The target was the bacterial selenoprotein B of glycine/betaine/sarcosine/D-proline reductase.

Target sequence: MTDRSEQPSMTFEEFRRSFYYGSRTDLRFKFLASLPDDAAADAVARILRTVGQACDTGDWDAVQDAVIAEQDAAYGPADPVEATVADAPFAPVRQPLPELPLALITAGGVFRRGDDPLGPDGPSQQEVLGREHVKRALSGPPSLSEISVDTPPAELTARHPGYDATSAHRDPNAVFPLDVLREVAETGGVSLASTHYGFVGATAQGRLRDRVAPEWAQRLLEAKVGAALLVAT

Starting minibinder sequence: MTTTRAEERGWTVEATRVDRAVRVTFTKGRLRRVTVYPSPFILVNSGDLLDLGDDAAIAQRLRVRALVELQDDLAAA

In silico complex, binder last:
Amino acid sequence: MTDRSEQPSMTFEEFRRSFYYGSRTDLRFKFLASLPDDAAADAVARILRTVGQACDTGDWDAVQDAVIAEQDAAYGPADPVEATVADAPFAPVRQPLPELPLALITAGGVFRRGDDPLGPDGPSQQEVLGREHVKRALSGPPSLSEISVDTPPAELTARHPGYDATSAHRDPNAVFPLDVLREVAETGGVSLASTHYGFVGATAQGRLRDRVAPEWAQRLLEAKVGAALLVAT
Amino acid sequence: MTTTRAEERGWTVEATRVDRAVRVTFTKGRLRRVTVYPSPFILVNSGDLLDLGDDAAIAQRLRVRALVELQDDLAAA
Repeated sequence: MTDRSEQPSMTFEEFRRSFYYGSRTDLRFKFLASLPDDAAADAVARILRTVGQACDTGDWDAVQDAVIAEQDAAYGPADPVEATVADAPFAPVRQPLPELPLALITAGGVFRRGDDPLGPDGPSQQEVLGREHVKRALSGPPSLSEISVDTPPAELTARHPGYDATSAHRDPNAVFPLDVLREVAETGGVSLASTHYGFVGATAQGRLRDRVAPEWAQRLLEAKVGAALLVAT
Repeated sequence: MTTTRAEERGWTVEATRVDRAVRVTFTKGRLRRVTVYPSPFILVNSGDLLDLGDDAAIAQRLRVRALVELQDDLAAA
């Protein structure tokens, strides 16, 4: 069974809106950012050629197929593993996970309703998409929210200037997959720390590395966290 | 080489250890996404999953389960 048959045919309006925060997974162009310039240009050229044909033939399904194919190629494995993982600052997990308290840490801006790290008057998601809030987020240290392992998803929300938070608002597990970790813990597959964490990952890399990350690492050591699952956005 | 697989709500996820990395393949109908991670437990890039829109949470659940099961299989050996 193909899930494409469950989606409506693409409209020109949907195509126009897809270049940043489109609502359809088969029309998103975010993959272009991960490609070298010449590969991105070629992908755009192939898609636009198909659009021109669709304008003549009415075959907008072909445009949808082309976008899916370019997404698949851009996210494909080829040989990027060795190029992207070389020199990565990762510490290996050397013990079975059930022996190490695991903390979930998201850069997706997740926090518990009523416990907003920016206070009770913190900005709305709509407000943080404004240019002035983006500038403030990039110029200051990120605030770290603490989230109890027992927090149900309905009590969580997200605020983030750098990605489309709609999916996280519908289900925070998209960027903070605590539910599945609790399910695996119930069968003994992992041991979960009592506290998990969220922050907005839009801060400058140097500021995060030099000022914020040492403090956060110390918090994790004091909480006896033995492994971390990091969720980037 | 160690592989694990899971299915939920029409999504199939397969995670395979390849050298020092884990390759995760998501499929649902014609949609296919392949992502490679340096380790199942160092960093999970959810940016690629957010391109899945309303299915992002399902895909994230499947990926995390597969990565945890793959790590536990390796640790048990």

All structures and binding effects described here were computed rather than measured, and experiments might show otherwise.

## Trial 1: Val36

With isoleucine in place of the binder's Val36, predicted affinity was about level with the reference (the best design so far, initially the starting sequence). Both side chains at this strand position rested against target Val81, so the extra methyl group found no new partner. Valine was retained.

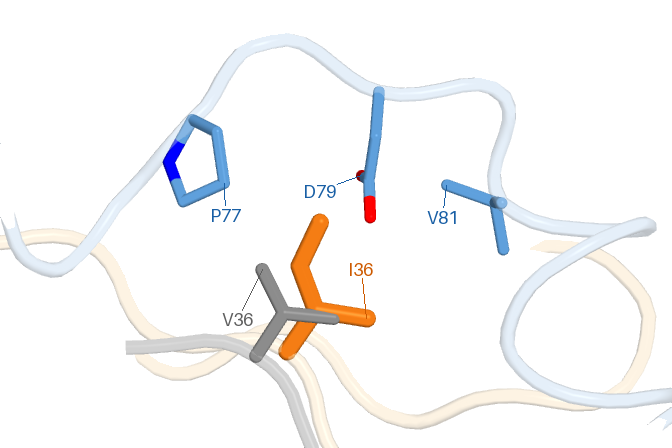
Isoleucine (orange) in place of binder Val36 (gray), with target Pro77, Asp79 and Val81 (blue). Each close-up shows one of several predicted models, with close polar atoms joined by dashes; the text follows the consensus of the predictions, so the two can differ.

## Trial 2: Leu50, Asp51 and Val68

Tryptophan in place of Leu50, arginine in place of Asp51 and phenylalanine in place of Val68 were together predicted to be tolerated, without advantage, and were not kept. In the binder's first helix, Trp50 still touched target Tyr163, while Arg51 lacked the aspartate's hydrogen bond to target Tyr75. In the second helix, Phe68 additionally reached target Leu181 and Val184. The binder shifted and its backbone pairing with target Ala232 was lost, so gains and losses may have cancelled.

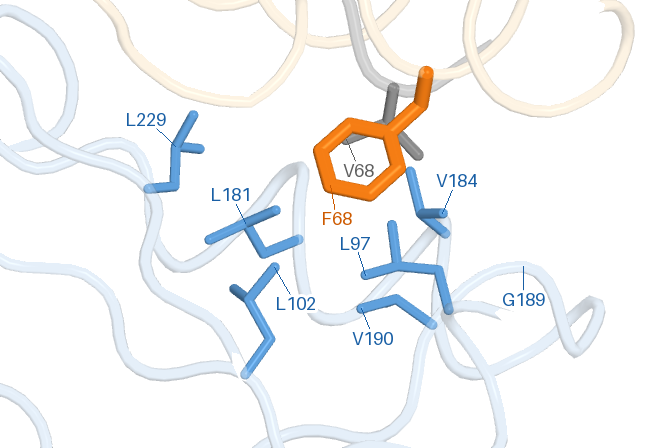
Phenylalanine in place of binder Val68, with target Leu97, Leu181, Val184 and Val190.

## Trial 3: Lys28, Ser46 and Val64

Arginine in place of Lys28, glycine in place of Ser46 and leucine in place of Val64 were jointly expected to hurt. The variant could not be placed reliably on the target, leaving the cause unresolved. In the reference, which was retained, Lys28 had no stable contact, Ser46 hydrogen-bonded to target Ala232, and Val64 sat among target Pro177, Val180, Leu181 and Leu229.

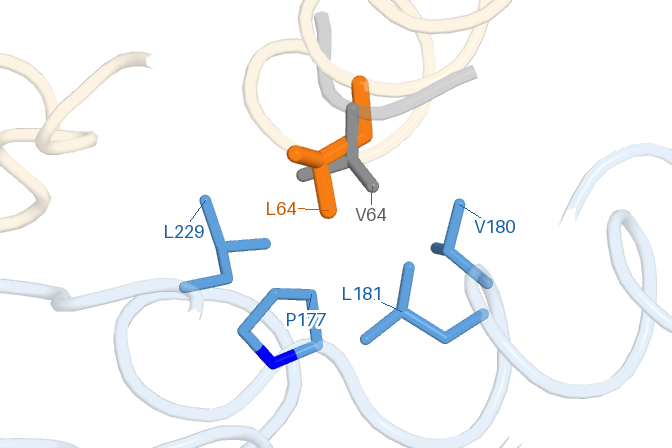
Leucine in place of binder Val64, with target Pro177, Val180, Leu181 and Leu229.

## Trial 4: Arg30, Leu31 and Ala57

With tyrosine in place of Arg30, isoleucine in place of Leu31 and threonine in place of Ala57, predicted affinity fell. Binder Arg30 had only grazed target Asp65 and Asp72, whereas Leu31 had touched target Ile68 and Ala57 had fitted against target Asp171, Asn173 and Ala174. The variant's placement was again uncertain, and the set was dropped with no single replacement implicated.

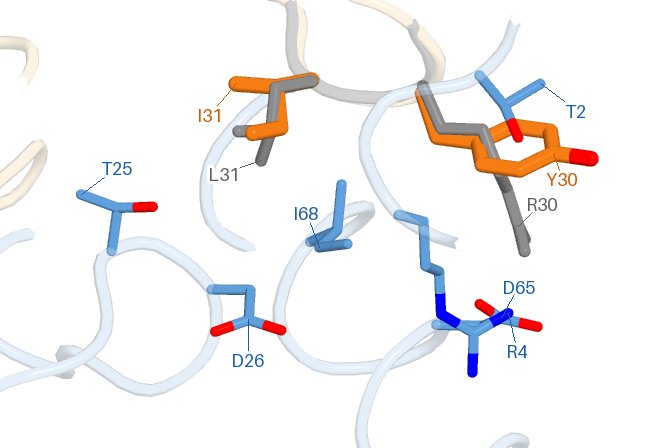
Tyrosine and isoleucine in place of binder Arg30 and Leu31, superposed on the reference pose, with target Thr25, Asp26, Asp65 and Ile68.

## Trial 5: Leu31

Arginine in place of Leu31 was predicted to be advantageous. This binder strand position exchanged its hydrophobic contact with target Ile68 for contact with target Asp3 and a salt bridge to target Asp72. Binder Arg33 also paired with that Asp72, and binder Val34 gained a backbone hydrogen bond with target Tyr75. Positive charge appeared to suit this acidic surface, and the variant became the reference.

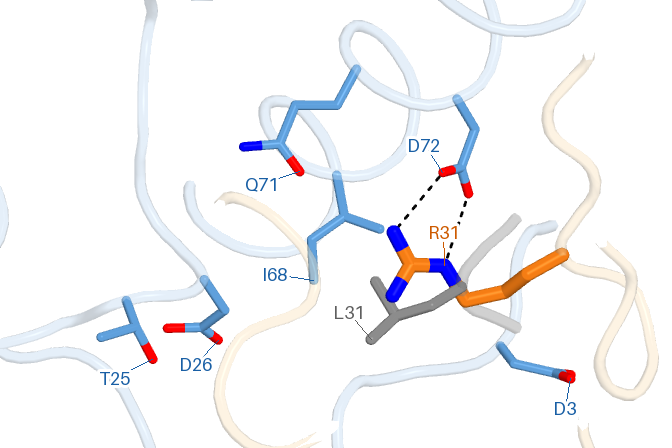
Arginine in place of binder Leu31, with target Asp3, Ile68 and Asp72.

## Trial 6: Ala57

Tyrosine in place of Ala57 was predicted to be severely damaging and was not kept. The alanine, in the binder's second helix, had nestled against target Asp171, Asn173 and Ala174. Tyrosine kept only the Asp171 contact and the binder shifted, suggesting that this target loop left too little room for an aromatic ring.

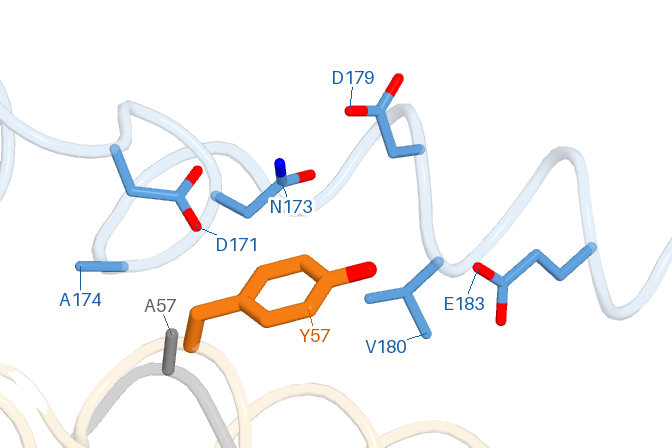
Tyrosine in place of binder Ala57, with target Asp171, Asn173 and Ala174.

## Trial 7: Val18, Arg31 and Leu52

When the binder carried threonine in place of Val18, tyrosine in place of Arg31 and lysine in place of Leu52, predicted affinity fell. None of the new side chains held a stable target contact. The binder moved, and positions 31 and 33 lost their salt bridges to target Asp72. Removing the charge at position 31 was a plausible contributor, although it was not tested alone. The reference stood.

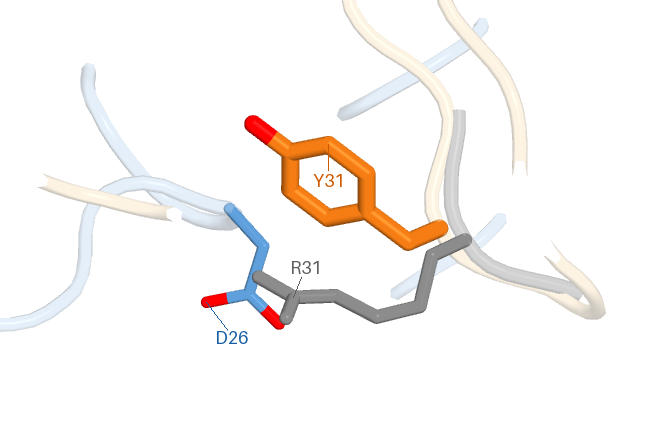
Tyrosine in place of binder Arg31, with target Asp26 and the reference superposed on the new pose.

## Trial 8: Arg23, Arg33 and Gln60

The combination of phenylalanine in place of Arg23, glutamate in place of Arg33 and asparagine in place of Gln60 was expected to hurt and was set aside. Binder position 23 only brushed target Pro80 in either form. Glu33 lost the arginine's contacts with target Asp72 and Tyr75, while the shorter Asn60 still bonded to target Ala174 but missed target Pro177. The binder shifted, possibly in part because glutamate was repelled by the acidic surface.

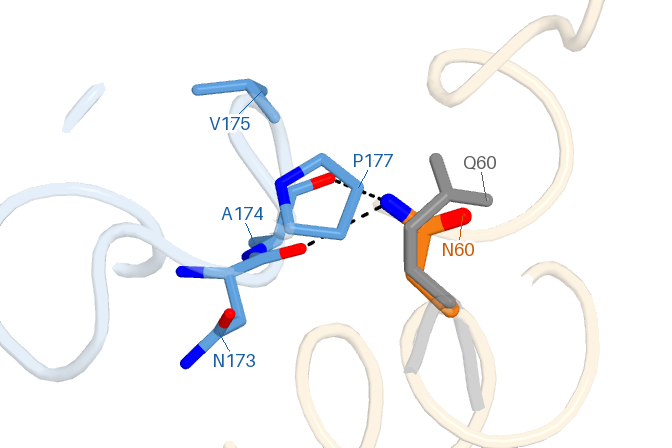
Asparagine in place of binder Gln60, with target Asn173, Ala174 and Pro177 and the reference superposed on the new pose.

## Trial 9: Asp54

Threonine in place of Asp54 was predicted to be damaging. The aspartate, in the loop between the binder's helices, had formed a salt bridge with target Arg170, which the neutral threonine scarcely reached. The more distant bridge from binder Arg31 to target Asp72 also disappeared. Lost charge pairing was the likely cause, and aspartate was retained.

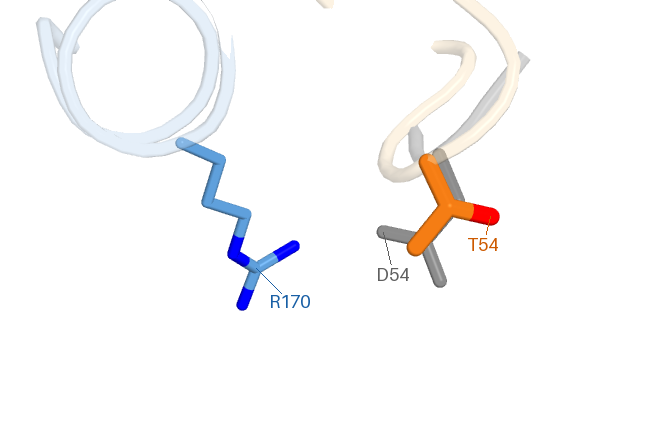
Threonine in place of binder Asp54, with target Arg170 and the reference superposed on the new pose.

## Trial 10: Val18

With threonine in place of Val18 as the only replacement, predicted affinity fell. Neither residue, in the binder's second strand, engaged the target consistently, so direct contacts did not explain the result. The binder nevertheless shifted and lost its salt bridges to target Asp72. The replacement, which may also have contributed in trial 7, was discarded.

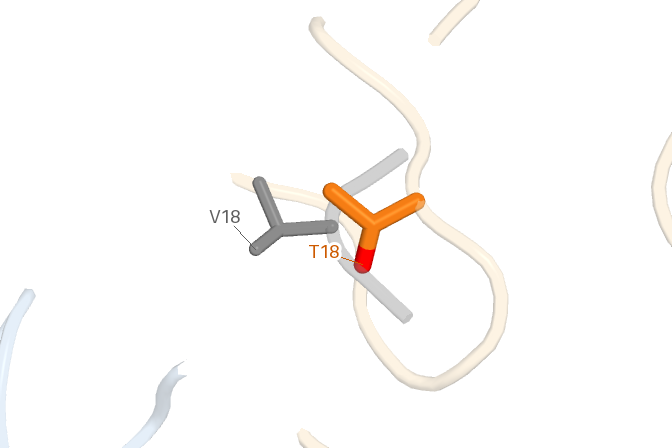
Threonine in place of binder Val18, with the reference superposed on the new pose and no target residue near enough to draw.

## Trial 11: Gly29

Arginine in place of Gly29 left predicted affinity essentially unchanged. The glycine, in a binder loop, had lain just within reach of target Asp3, and arginine found no lasting partner. Positive charge apparently offered little without something to pair with, and glycine stayed.

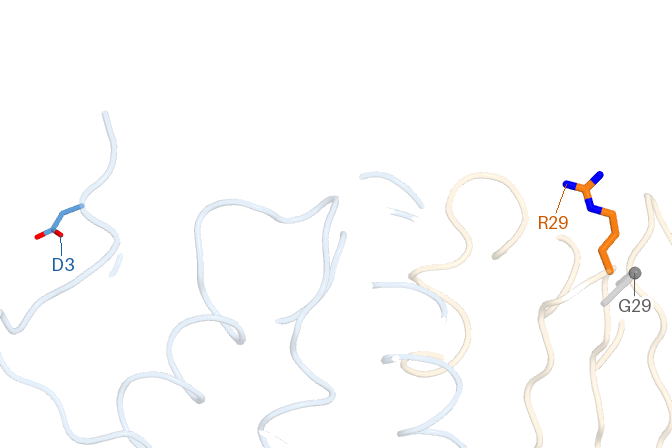
Arginine in place of binder Gly29, with target Asp3.

## Trial 12: Val18

Arginine in place of Val18 was expected to hurt and was not kept. The position still had no stable target contact, yet binder Arg31 and Arg33 again lost their bridges to target Asp72. As both a polar and a charged residue fared worse, valine may have supported the binder's own fold.

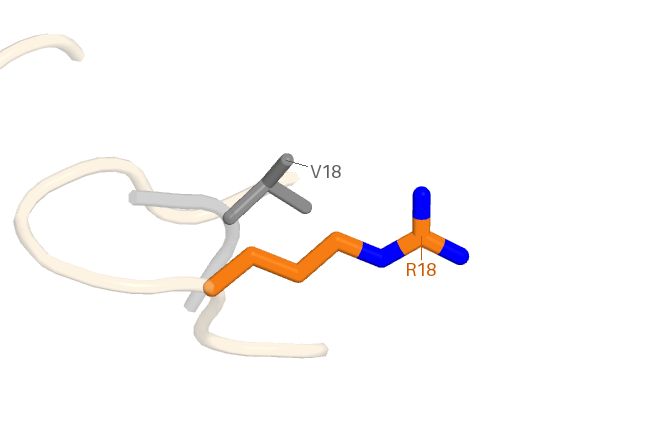
Arginine in place of binder Val18, with the reference superposed on the new pose and no target residue near enough to draw.

## Trial 13: Asp72

With asparagine in place of the binder's Asp72, predicted affinity rose sharply. The aspartate, late in the second helix, had merely rested on target Leu97, whereas asparagine hydrogen-bonded to the backbone of target Leu97 and Gly189. Unlike a carboxylate, an amide can donate hydrogen bonds to backbone carbonyls, which probably explained the gain. Neighbouring binder Gln71 also acquired bonds to the backbone of target Val93 and Gln95. This variant became the reference.

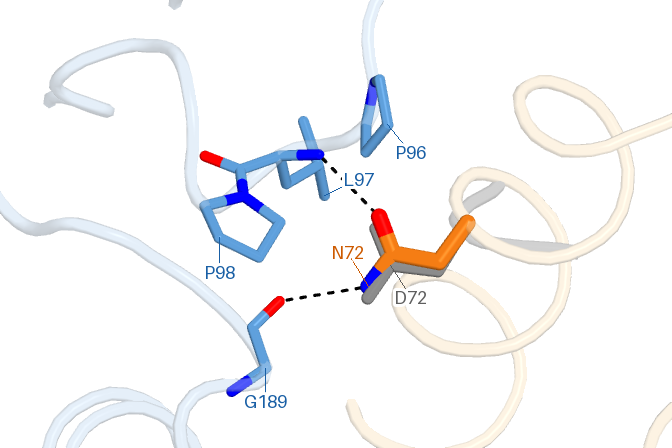
Asparagine in place of binder Asp72, with target Pro96, Leu97, Pro98 and Gly189.

## Trial 14: Gln60

Valine in place of Gln60 was predicted to be damaging. At this position in the binder's second helix, valine preserved the packing against target Ala174 and Pro177 but could not reproduce the hydrogen bond to the Ala174 backbone. That loss, perhaps with valine's weaker helix preference, may have been responsible. Glutamine was retained.

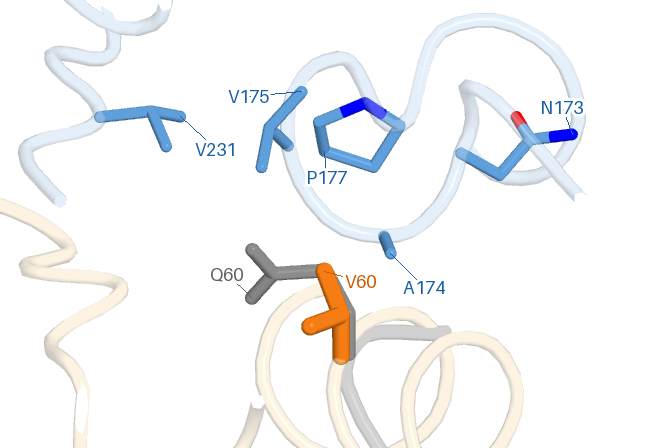
Valine in place of binder Gln60, with target Asn173, Ala174 and Pro177.

## Trial 15: Asp48, Leu50 and Leu52

Leucine in place of Asp48, lysine in place of Leu50 and tyrosine in place of Leu52 were together expected to help. In the binder's first helix, position 48 gave up its contact with target Tyr75, and Tyr52 only skimmed target Thr25. Position 50 left target Tyr163 to lie against target Thr25 and Arg28, bonding to Thr25 through its backbone, while binder Leu49 took up target Tyr163 and Val175. The helix seemed to have been reseated, although no single replacement could be credited. All three entered the reference.

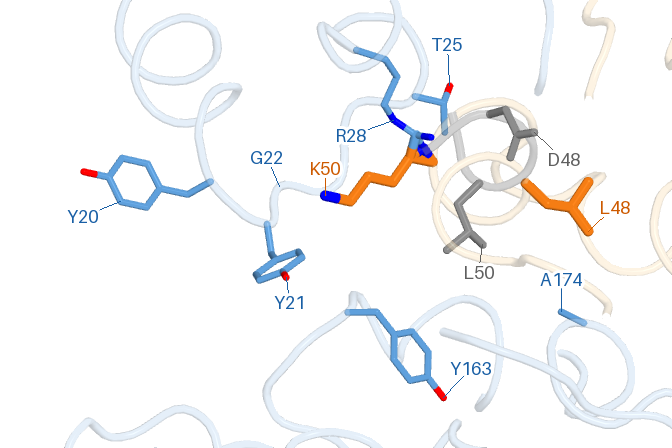
Lysine and leucine in place of binder Leu50 and Asp48, with target Thr25, Arg28 and Tyr163.

## Trial 16: Val64

With glycine in place of Val64, predicted affinity fell steeply. Binder Val64 had covered target Pro177, Val180 and Leu181, whereas glycine made no stable contact. The binder shifted, and its Leu43 lost backbone pairing with target Ala232. Glycine probably both vacated a hydrophobic patch and loosened the second helix, and the reference stood.

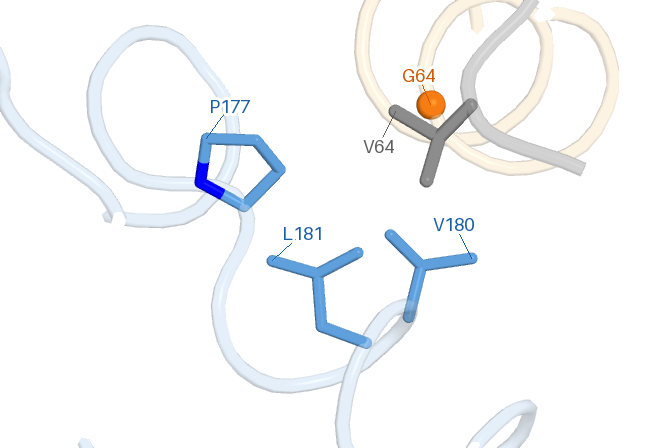
Glycine in place of binder Val64, with target Pro177, Val180 and Leu181.

## Final design and target preferences

The best design was that of trial 15, with predicted affinity far above that of the start. It carried arginine in place of Leu31, leucine in place of Asp48, lysine in place of Leu50, tyrosine in place of Leu52 and asparagine in place of Asp72.

Final sequence: MTTTRAEERGWTVEATRVDRAVRVTFTKGRRRRVTVYPSPFILVNSGLLKDYGDDAAIAQRLRVRALVELQNDLAAA

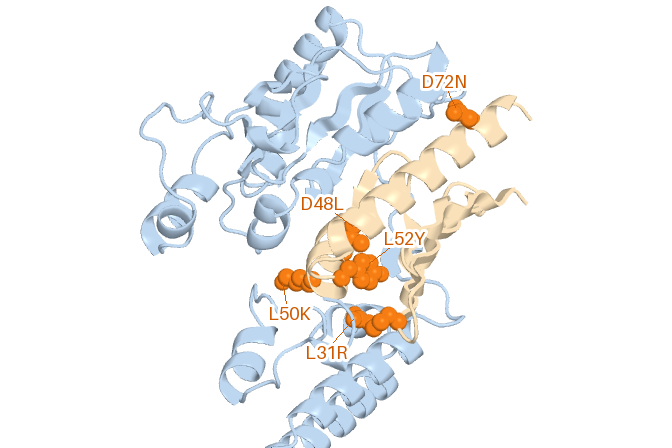
The final complex, with the target in pale blue, the binder in pale orange and side chains differing from the start as orange spheres.

The predictions favored a binder whose Phe41, Leu43 and Asn45 paired backbone to backbone with the target strand at Leu230 and Ala232, with Pro38 and Ile42 against target Phe90. In the first helix they favored Leu48, Lys50 and Tyr52 as a set. Arginine was preferred at binder position 31, although in the final model it lay against target Ile68 without its earlier salt bridge, leaving the reason uncertain.

The clearest preferences ran along the binder's second helix and the preceding loop. The predictions favored an acid at position 54 for target Arg170, a small residue at 57, glutamine at 60 for the backbone of target Ala174, hydrophobic valine at 64 for the patch around target Val180, and an amide at 72 for the backbone of target Leu97 and Gly189. They argued most strongly against a bulky aromatic at binder position 57 and glycine at 64, and also against removing the charge at 54, the hydrogen bond at 60 or the hydrophobic side chain at 18, even though that position had no stable target contact.